# Redesigning an antibody Fv against a UTRA domain-containing protein

The target was a UTRA domain-containing protein from Streptomycetaceae.

Target sequence: MSINVTLAKESFTCGVPTEHESKTLKIGSAVPVIRYTRRHVAEDGRIVEVAFPIVRRGDTTVVEFDIPLD

Starting Fv, numbered sequentially along each chain: VH: EVQLQESGPSLVKPSQTLSLTCSVTGDSITSGYWNWIRKFPGNKLEYMGYIDSSGITLYNPSLKSRISITRDTSKNQYYLQLNSVTTEDTATYYCARITPGEEESYWGQGTTLTVSS VL: DVLMTQTPLSLPVSLGDQASISCRSSQSYIDYNGDVLLEWYLQKPGQSPKLLIYKASNRASGVPDRFSGSGSGTDFTLKISRVEAEDLGVYYCFQFGISSWTFGAGTKLELK

The two are predicted to dock like this:
Amino acid sequence: MSINVTLAKESFTCGVPTEHESKTLKIGSAVPVIRYTRRHVAEDGRIVEVAFPIVRRGDTTVVEFDIPLD
Amino acid sequence: EVQLQESGPSLVKPSQTLSLTCSVTGDSITSGYWNWIRKFPGNKLEYMGYIDSSGITLYNPSLKSRISITRDTSKNQYYLQLNSVTTEDTATYYCARITPGEEESYWGQGTTLTVSS
Amino acid sequence: DVLMTQTPLSLPVSLGDQASISCRSSQSYIDYNGDVLLEWYLQKPGQSPKLLIYKASNRASGVPDRFSGSGSGTDFTLKISRVEAEDLGVYYCFQFGISSWTFGAGTKLELK
Repeated sequence: MSINVTLAKESFTCGVPTEHESKTLKIGSAVPVIRYTRRHVAEDGRIVEVAFPIVRRGDTTVVEFDIPLD
Repeated sequence: EVQLQESGPSLVKPSQTLSLTCSVTGDSITSGYWNWIRKFPGNKLEYMGYIDSSGITLYNPSLKSRISITRDTSKNQYYLQLNSVTTEDTATYYCARITPGEEESYWGQGTTLTVSS
Repeated sequence: DVLMTQTPLSLPVSLGDQASISCRSSQSYIDYNGDVLLEWYLQKPGQSPKLLIYKASNRASGVPDRFSGSGSGTDFTLKISRVEAEDLGVYYCFQFGISSWTFGAGTKLELK
């Protein structure tokens, strides 16, 4: 039985690294991080999955989107 | 145990569309990440993309204009389409279940596809 | 884009040697638990790739303890303490990223 996912919401959150994040990524404590996640939203609006939570250094992150025009 | 098997033609002409099927047994493709990878002559691996449990896809940016990954959950199959192929697309193609951070990965045996006139 | 650089590209060994393979990425990724999203694969001749190491240092199921992974940030190492004939093949590092997942170029472990 599958859940009817109709929407994926991508979130990028900038923040100060935790001490653990700073050590593991090997970045200074003043280097911001980007925290990414994708939430899968069911037809009725419920969040049914939080997928692919990932962190990287934020000072070199570029986010690009293609917007189709017609 | 999850098993994957690639199928499709072994020869495609330049400018045509490459189409492959991955048949999955032992688990549902509505759970996990379902991937395509290819190996070029000379042992270079290229990650191509995935379709996930919800049908959401991620594509290698270098292939984005030419690649499509789709699925049929009733057949428990997922598919690779690569448009406008050239001889540089000659490779062994693998389907695989690869999930970030998990201790398991499962791969098909691979299928060699040659692009030649 | 994430660039993965593996060294060496070819590593001739004698059986029983220690082997060391390096992987450097242009960007590091961790999950929300702080675990590094880097893996090592081995492809033996005539076989499909198999997962050896996940989260930079954890051995996958059934992988002998002569394999060890280490590293953090952007620099990672796979070590084989004593090479056996079944270890020959091509080793790849692999990193999960936000917009792309990427393999290294491979290191062929072969007999001298």

All structures were modelled, and every effect came from comparing predicted interfaces rather than from measurement.

## Step 1. VL Q27E and Y29F

In CDR-L1, VL Q27 lay against target R56, while VL Y29 touched target I54 and R56 and hydrogen-bonded to the arginine. The double replacement was disfavored by the calculation, so the starting design remained the template. VL E27 formed a salt bridge to R56, but VL F29 kept only the packing, and VH I56 lost contact with target H40. These losses may have outweighed the new charge pair.

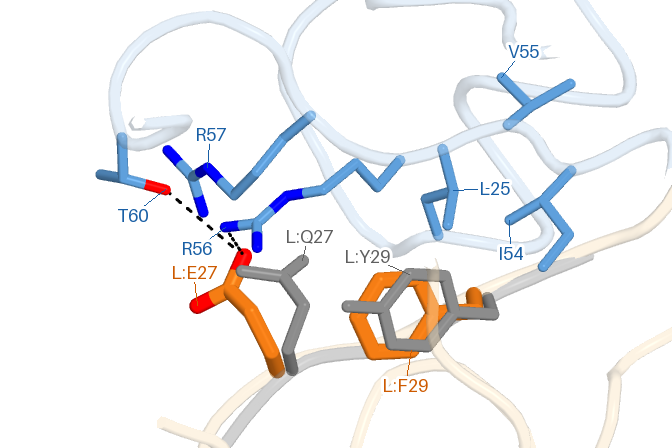
VL Q27E and Y29F near target I54 and R56, with old side chains gray, new ones orange and target residues blue. The close-ups each come from a single predicted structure, whose polar contacts are dashed; the text counts only contacts that most of the models share.

## Step 2. VL N33S and L37Q

VL N33 grazed target H20, and VL L37 rested on target I54. The variant was expected to be a far weaker binder and was dropped. No reliable binding mode emerged. A polar glutamine may suit the hydrophobic I54 poorly, although the two effects could not be separated.

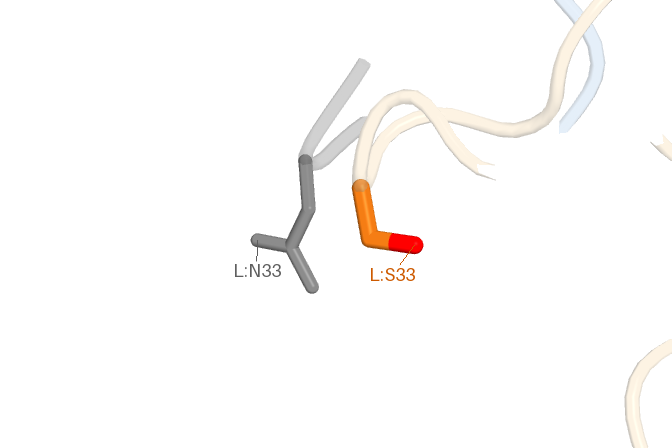
VL N33S, with no target residue near enough to be drawn.

## Step 3. VH I56N and VL D31V

VH I56, in CDR-H2, contacted target A8, R38 and H40; VL D31 only skirted target P53, I54 and V55. This pair underperformed badly in silico and was discarded. The model could not place the Fv with confidence, perhaps because asparagine removed nonpolar packing or valine disturbed CDR-L1.

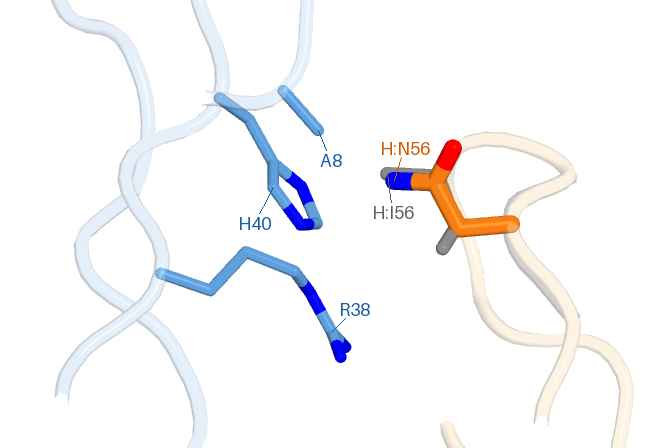
VH I56N laid onto the template's pose, beside target A8, R38 and H40.

## Step 4. VH S53H and VL G97I

Both residues were marginal contacts, VH S53 with target E49 and VL G97, in CDR-L3, with target F52 and I54. Replacing them was predicted to destabilize the complex severely, and the template stood. The binding mode became uncertain. Either larger side chain might have lacked room.

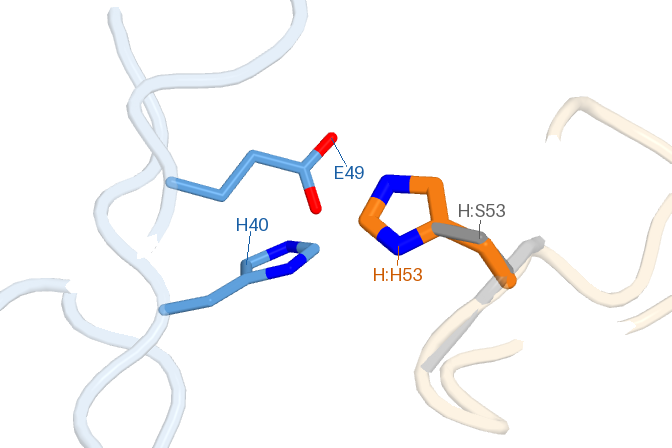
VH S53H laid onto the template's pose, near target H40 and E49.

## Step 5. VL Q27E and A56G

VL Q27 leaned on target R56, whereas VL A56, in CDR-L2, had no consistent target contact. The calculation favored the variant, which became the template. VL E27 made a salt bridge to R56, VL Y29 lost its hydrogen bond to that arginine, and framework residue VL S72 reached target T24. Charge pairing was a plausible benefit, but it had not sufficed in step 1, and VL G56, still without a contact, may have acted indirectly.

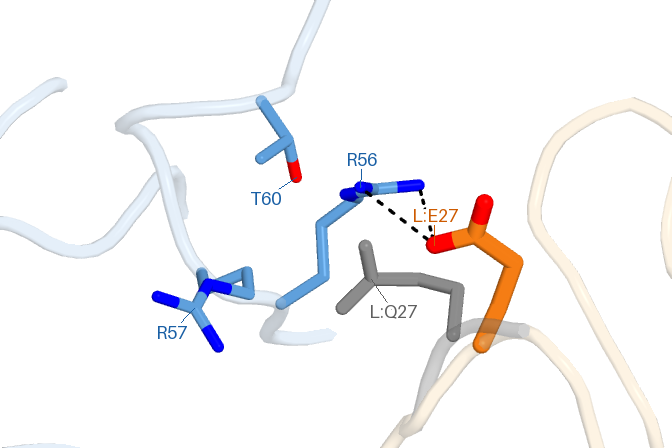
VL Q27E beside target R56, R57 and T60.

## Step 6. VH Y50T and VL Y29Q

VH Y50 hydrogen-bonded to target R38 and touched target F52, while VL Y29 covered target I54 and R56. These replacements were expected to reduce affinity and were not kept. VL Q29 retained its neighbors, but VH T50 no longer engaged the target, probably being too short. The salt bridge to R56 also shifted from VL E27 to VL D1.

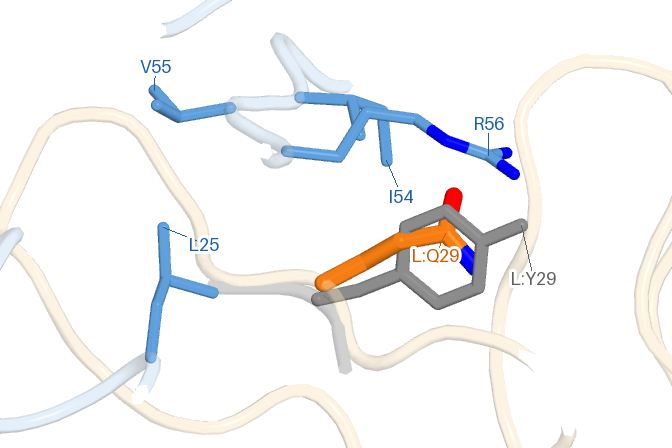
VL Y29Q near target I54 and R56.

## Step 7. VL Y29N and L37F

VL Y29 and L37 both met target I54, the tyrosine also reaching target R56. The variant underperformed the template in silico and was set aside. Both new residues touched I54, but VL N29 fell short of R56, and the VL G34 backbone lost its hydrogen bond to target H20. Although VL E27 gained packing against R56, the loop seemed to fit less well.

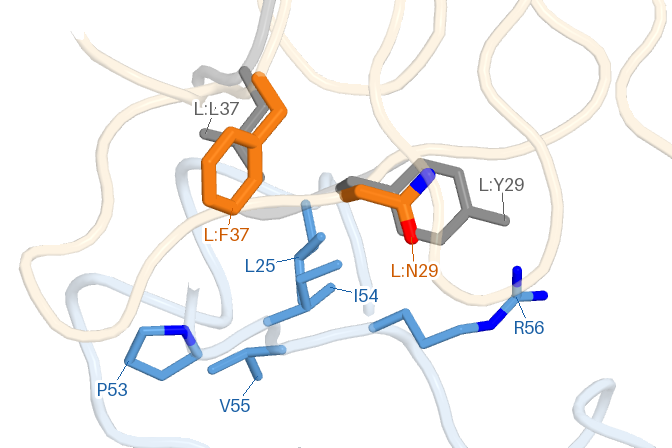
VL Y29N and L37F around target P53, I54 and R56.

## Step 8. VL Y29F and V36L

VL Y29 lay across target I54 and R56, and VL V36 brushed target T24. Predicted to stabilize the complex, this pair was carried into the template. VL F29 preserved the ring's contacts, and the longer VL L36 settled against T24 as VL S72 withdrew. Unlike in step 1, the tyrosine had no hydrogen bond left to lose, which may have made its hydroxyl dispensable.

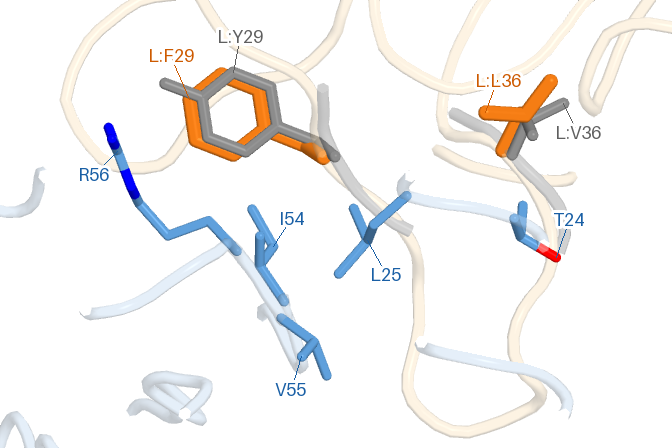
VL Y29F and V36L with target T24, I54 and R56.

## Step 9. VL E27Q and I98F

VL E27 formed the salt bridge with target R56, and VL I98, in CDR-L3, nestled among target F12, Y36, I54 and R56. The calculation strongly disfavored the change, leaving the template intact. VL Q27 still touched and hydrogen-bonded to R56 but lacked the charge, while VL F98 lost F12. A rigid ring may have fitted this site less well than the branched isoleucine.

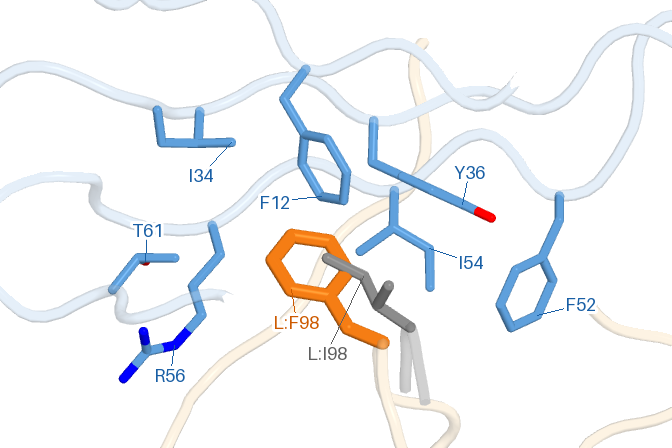
VL I98F among target F12, Y36, I54 and R56.

## Step 10. VL G97E and W101Y

In CDR-L3, VL G97 lay at the fringe of target F52 and I54, and VL W101 pressed on F52. A large reduction in affinity was expected, so neither replacement was retained. VL E97 only grazed I54, and the smaller VL Y101 scarcely reached F52. VL Y32 gained a backbone hydrogen bond to target P53, but VH S53 and S54 lost their bonds to target E49 and H40, and VL I98 left target R56. The disturbance apparently spread across both chains.

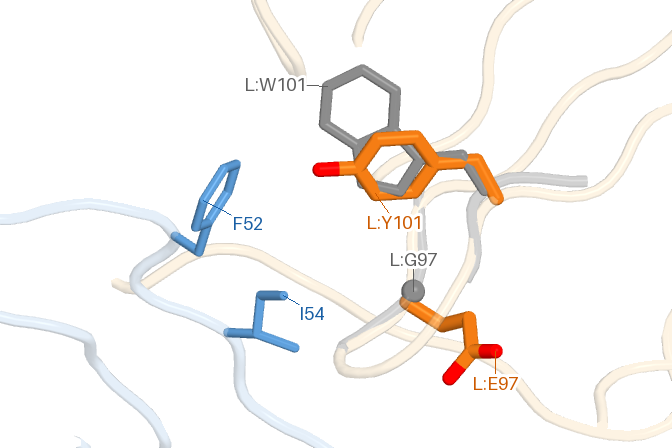
VL G97E and W101Y near target F52 and I54.

## Step 11. VH I56S and VL Y32E

VH I56 contacted target R38 and H40. VL Y32 spanned target R35, P53, I54 and V55 and hydrogen-bonded to the backbone of target Y36. The variant was predicted to destabilize the complex greatly and was abandoned. No dependable pose was found. Serine offered less packing surface, and glutamate may have brought charge too near a largely nonpolar patch.

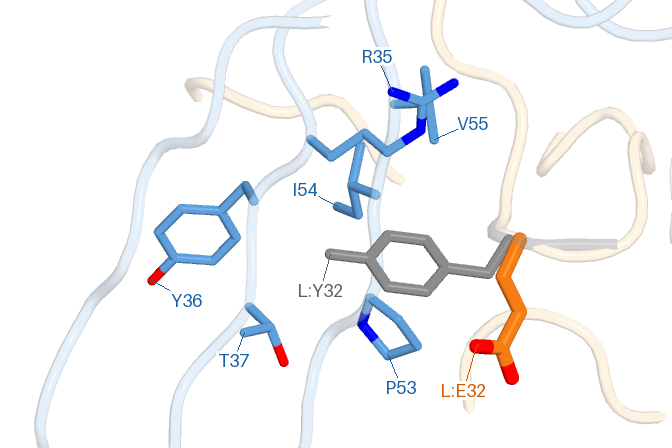
VL Y32E laid onto the template's pose, near target R35, Y36 and P53 to V55.

## Step 12. VH I56S and VL Y32W

The same residues were replaced, VH I56 against target R38 and H40 and VL Y32 against target R35, Y36 and P53 to V55. Expected to be a weaker binder, this variant also left the template unchanged. VL W32 kept the tyrosine's partners, added packing with target Y36 and T37, and hydrogen-bonded to the I54 backbone, whereas VH S56 merely brushed H40. Tryptophan was better tolerated than glutamate in the same background, but its added contacts did not rescue the pair.

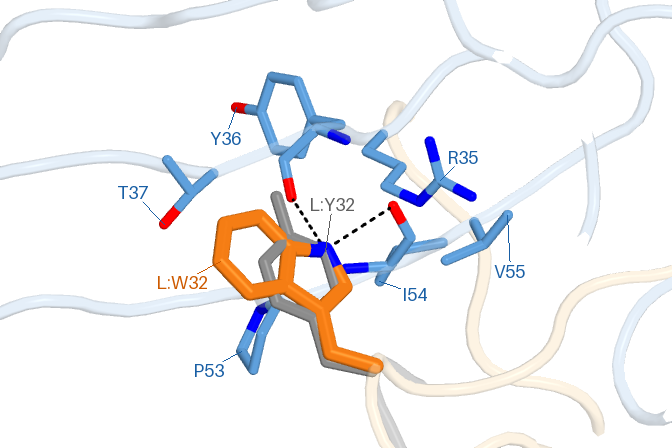
VL Y32W against target R35 to T37 and P53 to V55.

## Step 13. VH I56D and VL S28E

VH I56 rested on target R38 and H40, and VL S28 lightly touched target L25, V55 and R56. Despite the nearby arginines, the acidic pair fell far below the template in silico and was discarded. Its placement was unreliable. Every polar replacement of VH I56 had now appeared in a disfavored variant, suggesting a need for nonpolar packing, though none was tested alone.

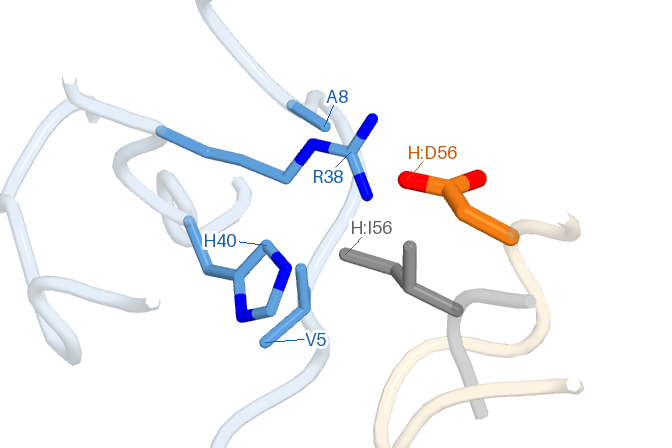
VH I56D near target V5, A8, R38 and H40.

## Step 14. VL S28A and Y32S

VL S28 bordered target L25, V55 and R56, while VL Y32 made broad contact with target R35, Y36 and P53 to V55. The two replacements were expected to enhance affinity and entered the template. VL A28 remained peripheral, VL S32 touched only P53, and the VL G34 backbone gained a hydrogen bond to target T24. Smaller side chains may have let CDR-L1 seat more closely, but the contacts did not fully explain the gain.

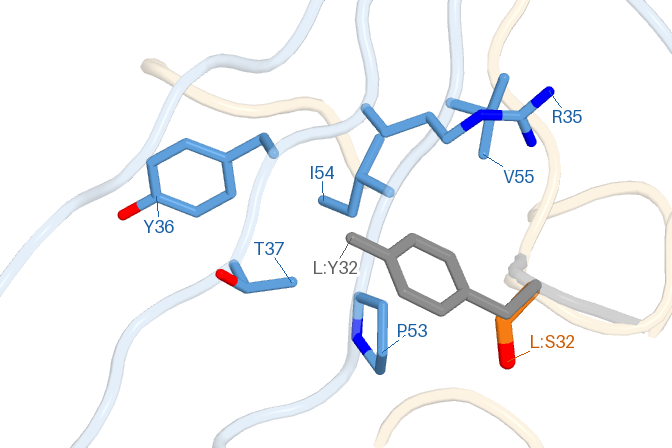
VL Y32S near target R35, Y36 and P53 to V55.

## Step 15. VH S53N and G101N

VH S53 hydrogen-bonded to target E49, and VH G101, in CDR-H3, had no persistent target contact. Predicted affinity was essentially unchanged, and the template was retained. VH N53 preserved the hydrogen bond and VH N101 found no partner, consistent with a neutral exchange.

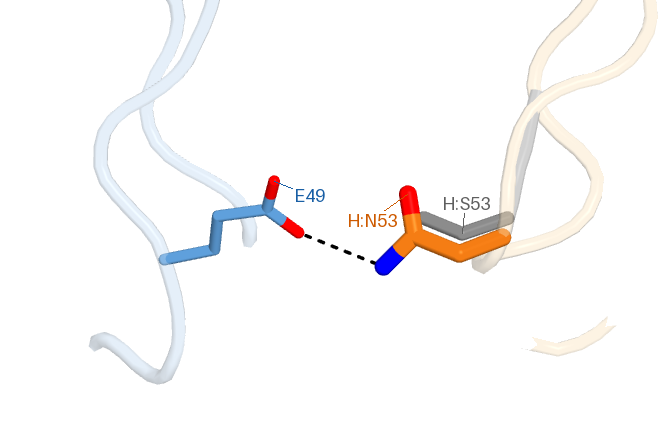
VH S53N beside target E49.

## Step 16. VH Y33N and VL I98Y

VH Y33, in CDR-H1, skimmed target R38, A51 and F52, and VL I98 contacted target F12, Y36, I54 and R56. The pair was disfavored by the calculation and not adopted. VH N33 gained packing against F52, but VL Y98 kept only F12 and Y36. As in step 9, an aromatic ring seemed unable to reach all of the isoleucine's partners.

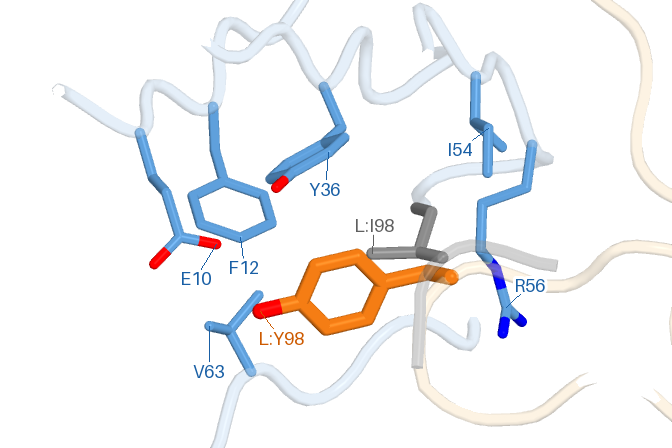
VL I98Y among target F12, Y36, I54 and R56.

## The final design and what the target favored

The best design was that of step 14, carrying VL Q27E, S28A, Y29F, Y32S, V36L and A56G with VH unchanged. Its interface was modelled with confidence, and it was expected to be a far stronger binder than the starting Fv.

Final sequence: VH: EVQLQESGPSLVKPSQTLSLTCSVTGDSITSGYWNWIRKFPGNKLEYMGYIDSSGITLYNPSLKSRISITRDTSKNQYYLQLNSVTTEDTATYYCARITPGEEESYWGQGTTLTVSS VL: DVLMTQTPLSLPVSLGDQASISCRSSEAFIDSNGDLLLEWYLQKPGQSPKLLIYKGSNRASGVPDRFSGSGSGTDFTLKISRVEAEDLGVYYCFQFGISSWTFGAGTKLELK

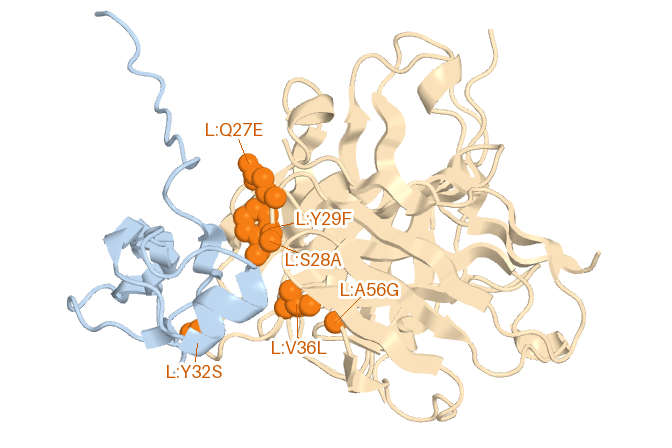
The final complex, with the target pale blue, the Fv pale orange and the side chains that differ from the start as orange spheres.

The predictions favored a nonpolar core around target I54 and F52, supplied by an aromatic ring at VL 29, leucine at VL 37, isoleucine at VL 98 and tryptophan at VL 101. Beside it, they favored glutamate at VL 27 for target R56, leucine at VL 36 for target T24, and small residues at VL 28 and 32. VL I30, G34 and G73, never varied, made backbone hydrogen bonds to target V55, H20 and T24.

On VH, the favored designs held target R38 with Y50 and D52, target H40 with S54 and the nonpolar I56, and target E49 with serine at position 53, where asparagine served about as well.

The calculations argued against polar residues at VH 56 or VL 29 and 37, rings at VL 98, glutamate at VL 32, larger residues at VL 97, and shortening VH Y50 or VL W101. Because replacements came in pairs, these preferences remained inferences about individual positions.